Biochemist: The target is a Bacillus group-specific protein, possibly one domain of it: MEHLEKVNRPQNLDEFIQQRCIVAIDKKIEAQLFYKACMKAFGLTKVSFIGTRTFYKNLKNMGLVLKKSNNNKIYIFGLTLK

The starting antibody Fv, with heavy (HC) and light (LC) chains each numbered sequentially, is: VH: QVQLVQSGAEVKKPGSSVKVSCKASGGTSSSYGISWVRQAPGQGLEWMGWIFPQPDIINYAQKFQGRVIITADESSNTAYMELNSLKSEDTAVYYCAKFTYIYSIVGGYTEDEFEFIWGQGTMVTVSS VL: DIVLTQTPLSLPVSLGDQASISCRSSQSISPSSPFIQLHWYLQKPGQSPKLLIYKISNRASGVPDRFSGSGSGTDFTLKISRVEAEDLGVYFCSQFNFMKYMTFGAGTKLELK

The predicted pose of the binder on its target:
């Protein structure tokens, strides 16, 4: 796990989106799932300092729409994992 | 080829409402948005709002919040914009526009496409 | 919201001239952003606007190569290498904040001297 992640790992959110995501109008993903996938891709040594609050704020500042759904989960719209 | 046909010109009195339709022909993708933009005589373009029927997201420009209602009927490929409490300064050509966007990089293949197709416009005149 | 400032508001030209239109944004727009984008539209006299350039530098389908877009940060430029009569009209820069909103510059009227 650690070796493979280091070989092909995106170094920031912009790279993660370019490398691991599809941007399209009809796509969405649960924000918590996206957070976990992104943190896993950065590796354990980089994850320790970014909580979900800051992470979601950064997504909103990039221009993404985040909304709470009827199941009380937060979704990111216009984006999904490959 | 996508084409947008809007409803005909309307003359309205102050205080009334107008509902403009925008029917898309061609294209069947659920991955699109419909934007509404107006242009007063001799003026620039002013965004009013847009709708994404999937996943059902609607956003309005702050100036029009509370006065504009944007809806879509996917079964007829028609979007609607209703503007309430009309004033003389609402005299303008009202455009709908359909846009599509996708961005993805898979195995060295890049999909990075944007289209933005405008309707013919609908003149709405508000006169006392 | 991102405010776009176009200059000049009117650009008189002779046919065959090079023309250059400026758009300045109130916030930085990255060429690589998939979410916050800068576009150009042309509205010919008596017509609806049409997409001309998307994502700073990409020509829309059917747009001649005499049109080019460039820029980064807050400064963006549309150039026409040799103005033809069919190029006359009003040019709008626009920012597109994916799924949130869009805004327009005030427009630049390209017209004959």
């Amino acid at each position: 796990m650690e070796h493979l992640e280091k070989v092909n790992r995106p170094q920031n959110l912009d790279e993660f989106i370019q490398q691991r995501c599809i941007v399209a109008i009809d796509k969405k993903i649960e924000a918590q799932l996206f957070y976990k996938a992104c943190m896993k891709a950065f590796g354990l040594t980089k994850v320790s300092f970014i909580g979900t609050r800051t992470f979601y704020k950064n997504l909103k500042n990039m221009g993404l729409v985040l909304k709470k759904s009827n199941n009380n989960k937060i979704y990111i719209f216009g984006l999904t994992l490959k | 080829q996508v084409q947008l046909v809007q409803s005909g010109a309307e003359v309205k009195k102050p205080g009334s409402s107008v509902k403009v339709s925008c029917k898309a022909s061609g294209g069947t993708s659920s991955s699109y948005g419909i934007s509404w933009v107006r242009q007063a005589p001799g003026q620039g373009l002013e965004w009013m709002g847009w709708i994404f029927p999937q996943p059902d997201i609607i956003n309005y420009a702050q100036k029009f919040q509370g006065r504009v209602i944007i809806t879509a009927d996917e079964s007829s490929n028609t979007a609607y914009m209703e503007l309430n409490s009309l004033k003389s300064e609402d005299t303008a050509v009202y455009y709908c526009a359909k846009f599509t966007y996708i961005y993805s990089i898979v195995g060295g293949y890049t999909e990075d496409e944007f289209e933005f197709i405008w309707g013919q416009g609908t003149m709405v005149t508000v006169s006392s | 919201d991102i405010v776009l400032t176009q200059t000049p508001l009117s650009l008189p030209v002779s046919l065959g001239d090079q023309a250059s239109i400026s758009c300045r944004s109130s916030q930085s727009i990255s060429p690589s952003s998939p979410f916050i984008q800068l576009h150009w539209y042309l509205q010919k006299p008596g017509q609806s606007p049409k997409l001309l350039i998307y994502k700073i530098s990409n020509r829309a389908s059917g747009v001649p190569d005499r049109f080019s877009g460039s820029g980064s940060g807050t400064d963006f430029t549309l150039k026409i290498s040799r103005v033809e009569a069919e190029d006359l009209g009003v040019y709008f820069c626009s920012q597109f904040n994916f799924m949130k909103y869009m805004t327009f510059g005030a427009g630049t009227k390209l017209e004959l001297k």

Structural biologist: All structures and binding effects here are computed predictions, not measurements.

Biochemist: What do HC Q54->K, I102->T and I105->V do together?

Structural biologist: HC Q54 grazes target I25 and D26, HC I102 grazes target V23 and A24, and HC I105's backbone hydrogen-bonds to target K82. The mutant is predicted to bind better and becomes the template, our running best. HC K54 packs against target D26, perhaps helped by opposite charges, HC V105 adds target Q18, and HC S31 gains hydrogen bonds to target D26. No single swap can be credited.

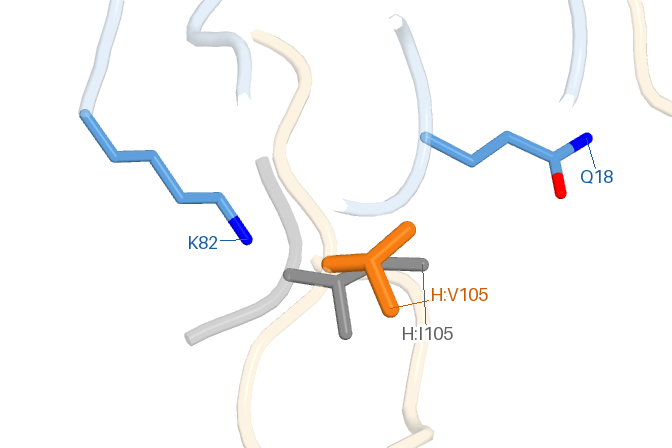
HC I105->V beside target Q18 and K82, with the old side chain gray, the new one orange and target residues blue. Only one of the repeated predictions is pictured each time, with dashes for its possible hydrogen bonds; only those that persist from model to model count as bonds in the text.

Biochemist: And HC Y103->I with LC K100->W?

Structural biologist: HC Y103 packs against target Q18 and V23; LC K100 contacts target K60, G63 and V65. The pair is predicted to weaken binding greatly. HC I103 keeps the backbone hydrogen bond to target V23 but loses the ring's packing, a possible cause. LC W100 hydrogen-bonds to the target backbone at L64 instead of K60.

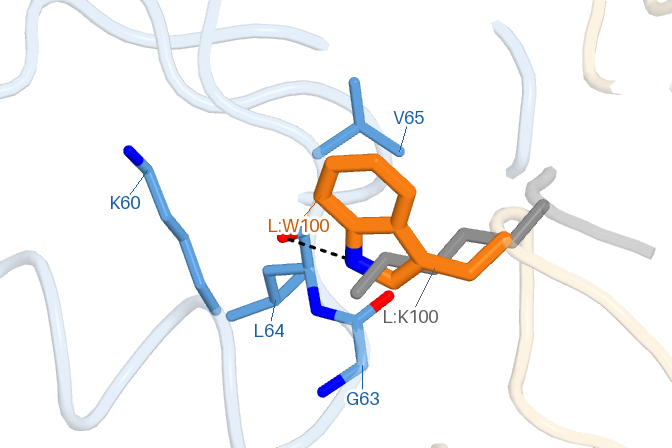
LC K100->W with target K60, G63, L64 and V65.

Biochemist: What about HC S31->H, G33->W and Y103->T?

Structural biologist: The serine hydrogen-bonds to target D26, the glycine brushes target I25, and the tyrosine covers target Q18 and V23. This mutant is predicted to bind far worse. No reliable pose emerges, so crowding by the larger side chains is only a guess.

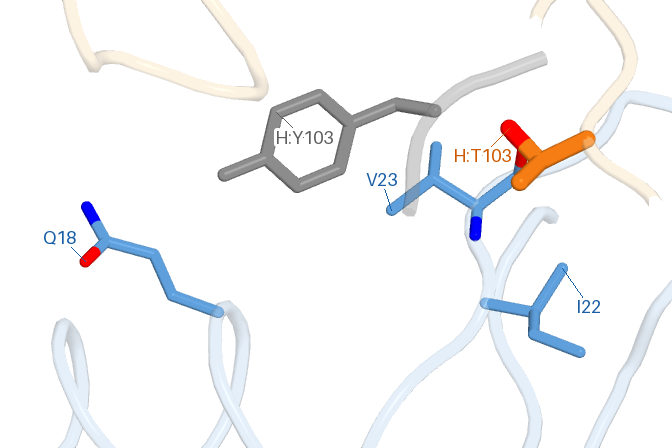
HC Y103->T overlaid on the earlier pose, with target Q18, I22 and V23.

Biochemist: And HC G33->P alone?

Structural biologist: Replacing that glycine beside target I25 is predicted to impair binding. Proline packs against I25, but HC S31 loses its hold on target D26, suggesting that proline distorts the loop.

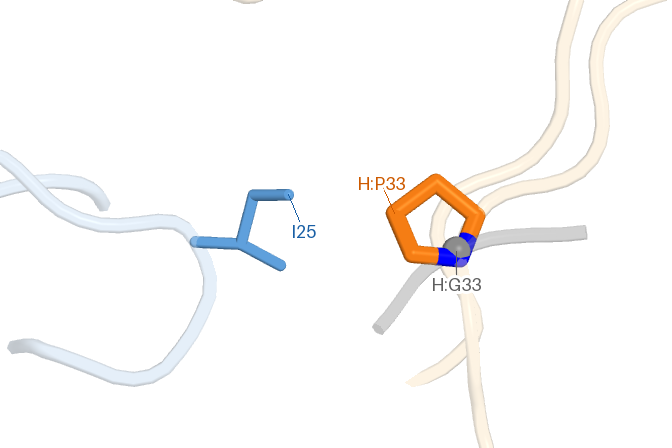
HC G33->P beside target I25.

Biochemist: How does HC I57->L fare?

Structural biologist: The isoleucine, in CDR-H2, rests on target F77. The swap is predicted to strengthen binding and joins the template. Leucine reaches target V65 and K67 as well, and HC I58's backbone hydrogen-bonds to K67. Branching farther from the backbone probably fits this patch better.

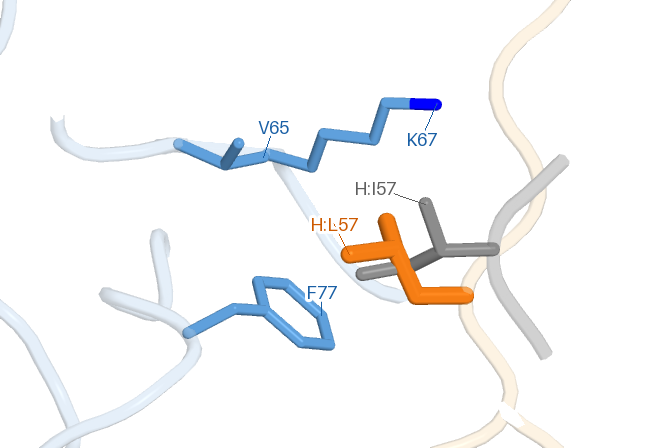
HC I57->L with target V65, K67 and F77.

Biochemist: What about HC S30->N?

Structural biologist: The serine only skims target D26. The swap is predicted to be neutral and isn't kept. Asparagine makes no lasting contact, so little seems to be at stake here.

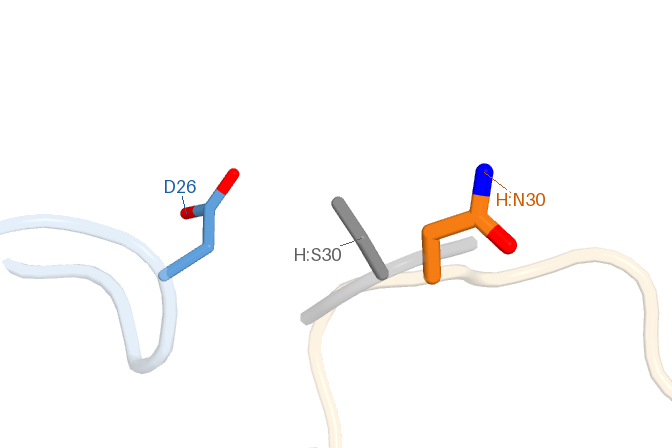
HC S30->N near target D26.

Biochemist: And LC F35->G with F98->L?

Structural biologist: LC F35 covers target I17, V23, M62 and L64, while LC F98 lies against target V23, A24, I25 and G78. The combination is predicted to be strongly deleterious. Glycine hardly reaches the target and leucine retains only G78, probably leaving hydrophobic surface uncovered.

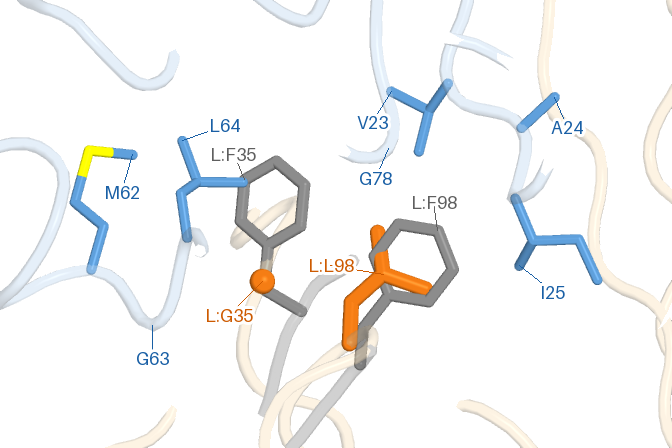
LC F98->L and F35->G with target V23 to I25, M62 to L64, and G78.

Biochemist: What of HC Y32->A with LC F35->M?

Structural biologist: The tyrosine grazes target I25, and the phenylalanine fills that hydrophobic patch. The mutant is predicted to bind worse. Methionine keeps target V23 and L64 but loses I17 and M62. A flexible chain may cover less than a ring, though the alanine could also contribute.

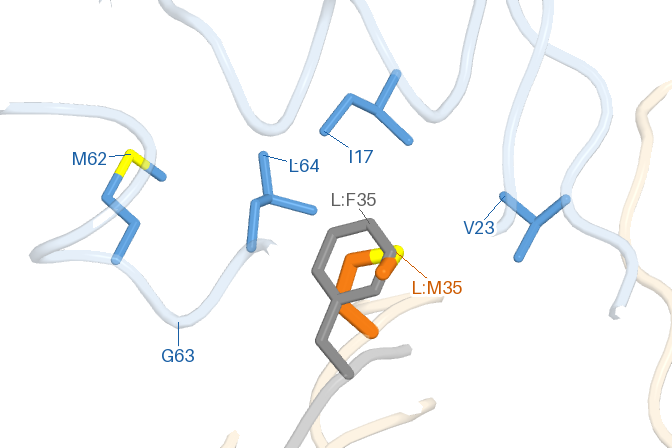
LC F35->M with target I17, V23, M62 and L64.

Biochemist: And LC F35->V with I36->Q?

Structural biologist: LC I36, next to that same ring, packs against target G63. This pair is predicted to weaken binding. Valine reaches only target G63 and L64, and glutamine just brushes target M62, so reduced nonpolar packing is the likely cost.

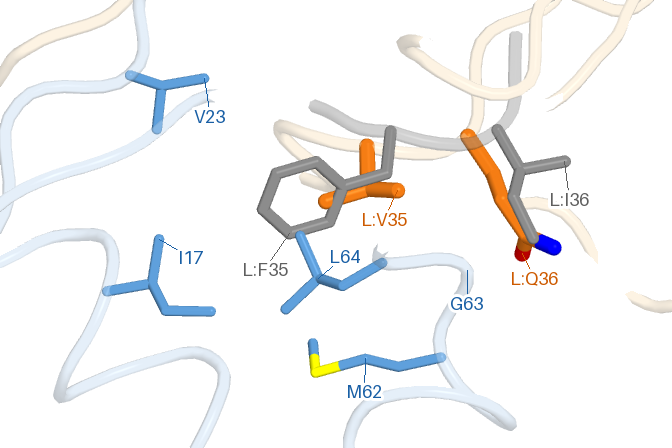
LC F35->V and I36->Q with target I17, V23 and M62 to L64.

Biochemist: What does LC N97->H do?

Structural biologist: The asparagine lightly touches target G63. Binding is predicted to stay about the same, so the template stands. Histidine packs against G63 and hydrogen-bonds to its backbone, but lost HC contacts with target V65 and K67 may offset that.

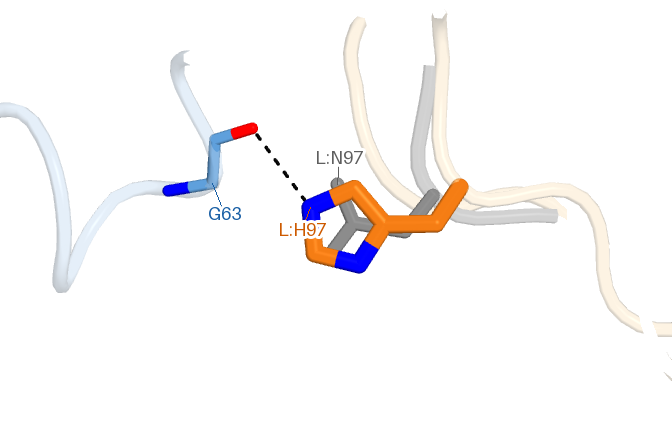
LC N97->H beside target G63.

Biochemist: How about HC P55->Y with Y101->N?

Structural biologist: The proline sits on target F77, and the tyrosine skims target V23 and I25. The pair is predicted to impair binding severely. HC Y55 adds target D26 and K28, and HC N101 forms a backbone hydrogen bond with target I25. However, neighboring CDR-H2 residues lose contacts with target D26 and K67, so proline may be shaping that loop.

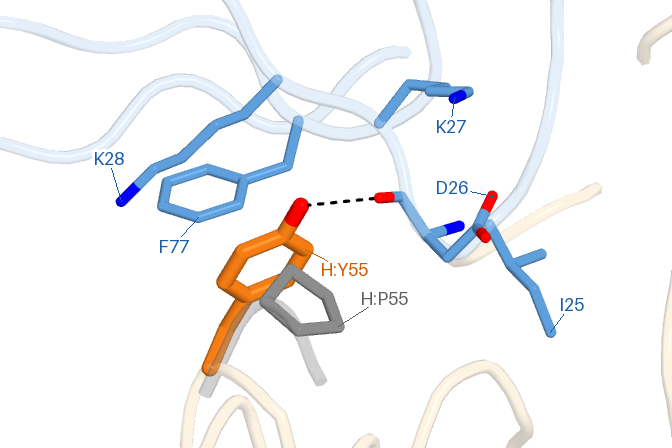
HC P55->Y with target D26, K28 and F77.

Biochemist: And HC E111->Y with LC N97->F?

Structural biologist: The glutamate has no stable target contact, and the asparagine grazes target G63. This mutant is predicted to bind worse. The tyrosine stays unengaged, while phenylalanine packs against target M62 and G63. HC L57 loses target F77 and HC I58 loses target K67, which may outweigh the gains.

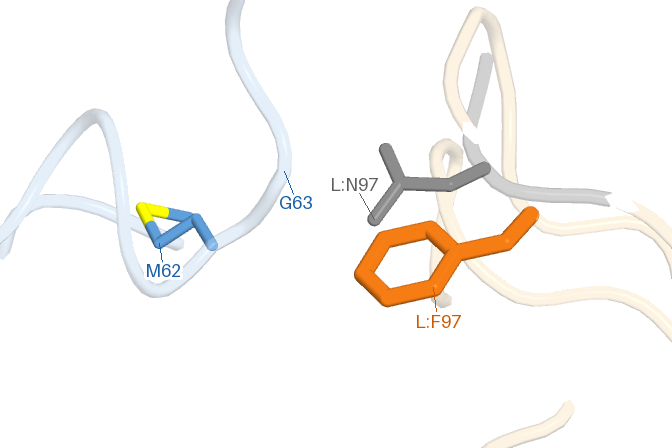
LC N97->F with target M62 and G63.

Biochemist: What about LC F35->V with F98->W?

Structural biologist: Both phenylalanines press on the surface around target V23. The mutant is predicted to bind much worse. Tryptophan preserves its position's packing and hydrogen-bonds to target G78's backbone, but valine gives up target I17, V23 and M62. That loss probably matters, though tryptophan's bulk may too.

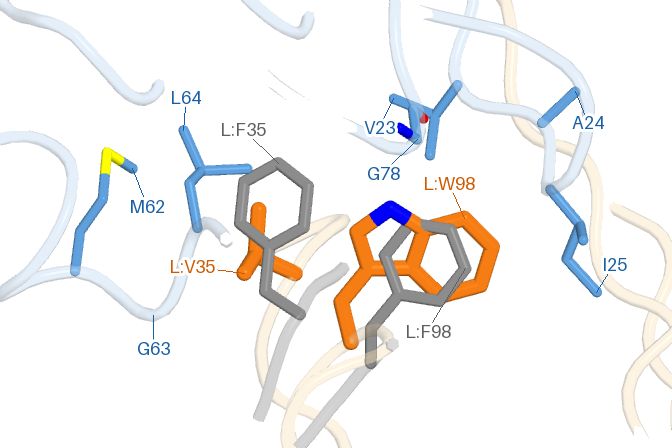
LC F98->W and F35->V with target V23 to I25, M62 to L64, and G78.

Biochemist: And HC F99->N with LC F98->G?

Structural biologist: Both rings contact target I25, and the LC ring also meets target V23, A24 and G78. Removing them is predicted to be deleterious. Each replacement only brushes the target, and new contacts from HC Y101 to target I25 apparently cannot make up the difference.

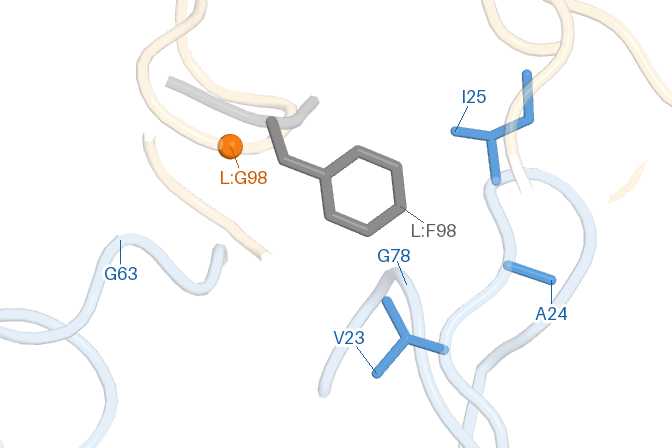
LC F98->G with target V23, A24, I25, G63 and G78.

Biochemist: What happens with HC N59->D and Y101->V?

Structural biologist: The asparagine hydrogen-bonds to target K67, and the tyrosine grazes target V23 and I25. The pair is predicted to weaken binding sharply. Yet aspartate forms a salt bridge with K67 and valine packs against I25, so the contacts don't explain the result.

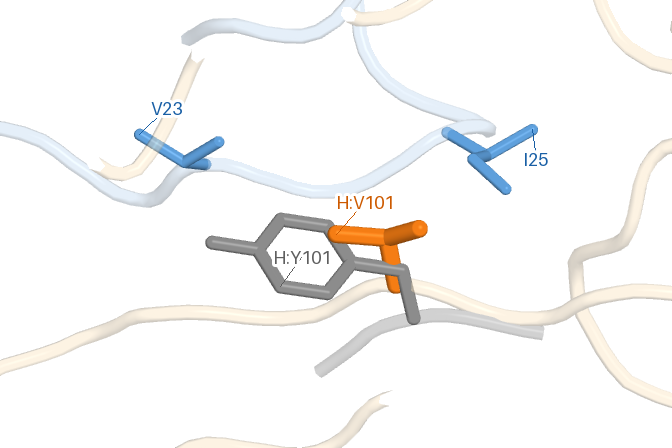
HC Y101->V with target V23 and I25.

Biochemist: And HC F99->Y with LC F98->Y?

Structural biologist: Again, both rings touch target I25, with LC F98 extending to target V23, A24 and G78. The pair is predicted to improve binding and enters the template. HC Y99 stays on target I25, while LC Y98 packs against target V23, L64 and G78 and hydrogen-bonds to G78's backbone. Tyrosine plausibly preserves aromatic packing while adding a polar anchor, though neither swap is tested alone.

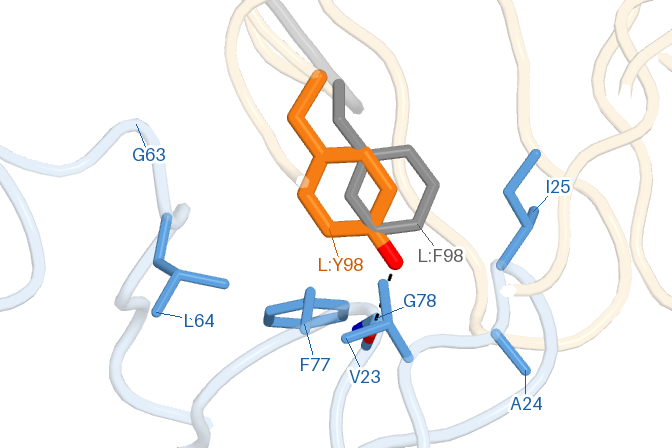
LC F98->Y with target V23, I25, L64 and G78.

Biochemist: Which design is best overall?

Structural biologist: That one, carrying HC Q54->K, I57->L, F99->Y, I102->T and I105->V, plus LC F98->Y. It is predicted to bind far better than the start, with a confidently modelled interface: VH: QVQLVQSGAEVKKPGSSVKVSCKASGGTSSSYGISWVRQAPGQGLEWMGWIFPKPDLINYAQKFQGRVIITADESSNTAYMELNSLKSEDTAVYYCAKYTYTYSVVGGYTEDEFEFIWGQGTMVTVSS VL: DIVLTQTPLSLPVSLGDQASISCRSSQSISPSSPFIQLHWYLQKPGQSPKLLIYKISNRASGVPDRFSGSGSGTDFTLKISRVEAEDLGVYFCSQFNYMKYMTFGAGTKLELK

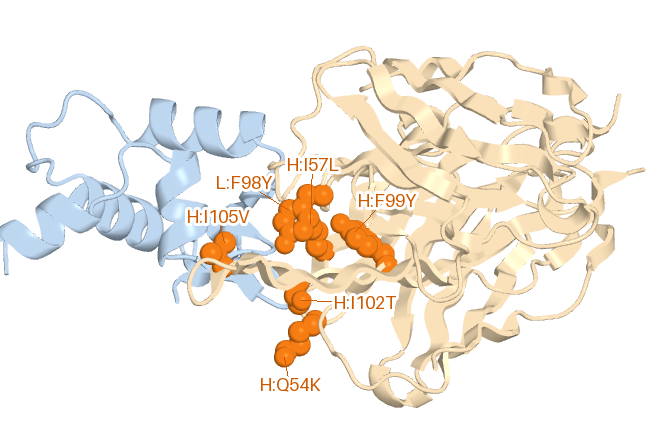
The final complex, with the target pale blue, the binder pale orange and changed side chains as orange spheres.

Biochemist: So what does this target want from a binder?

Structural biologist: The predictions favor aromatic cover over its hydrophobic surface: phenylalanine at LC 35 on target I17, V23, M62 and L64, and tyrosines at LC 98 and HC 99, 101 and 103 around target V23 and I25. Most of that evidence comes from combined swaps. The one isolated gain is leucine at HC 57, against target V65, K67 and F77. Around this core, the favored design places HC S31 and K54 on target D26, with backbone hydrogen bonds from HC 103 and 105 to target V23 and K82.

The predictions disfavor mutants that shrink those rings or put proline at HC 33, and suggest caution in replacing HC P55. An added hydrogen bond or salt bridge doesn't ensure better predicted binding, especially when existing contacts are lost.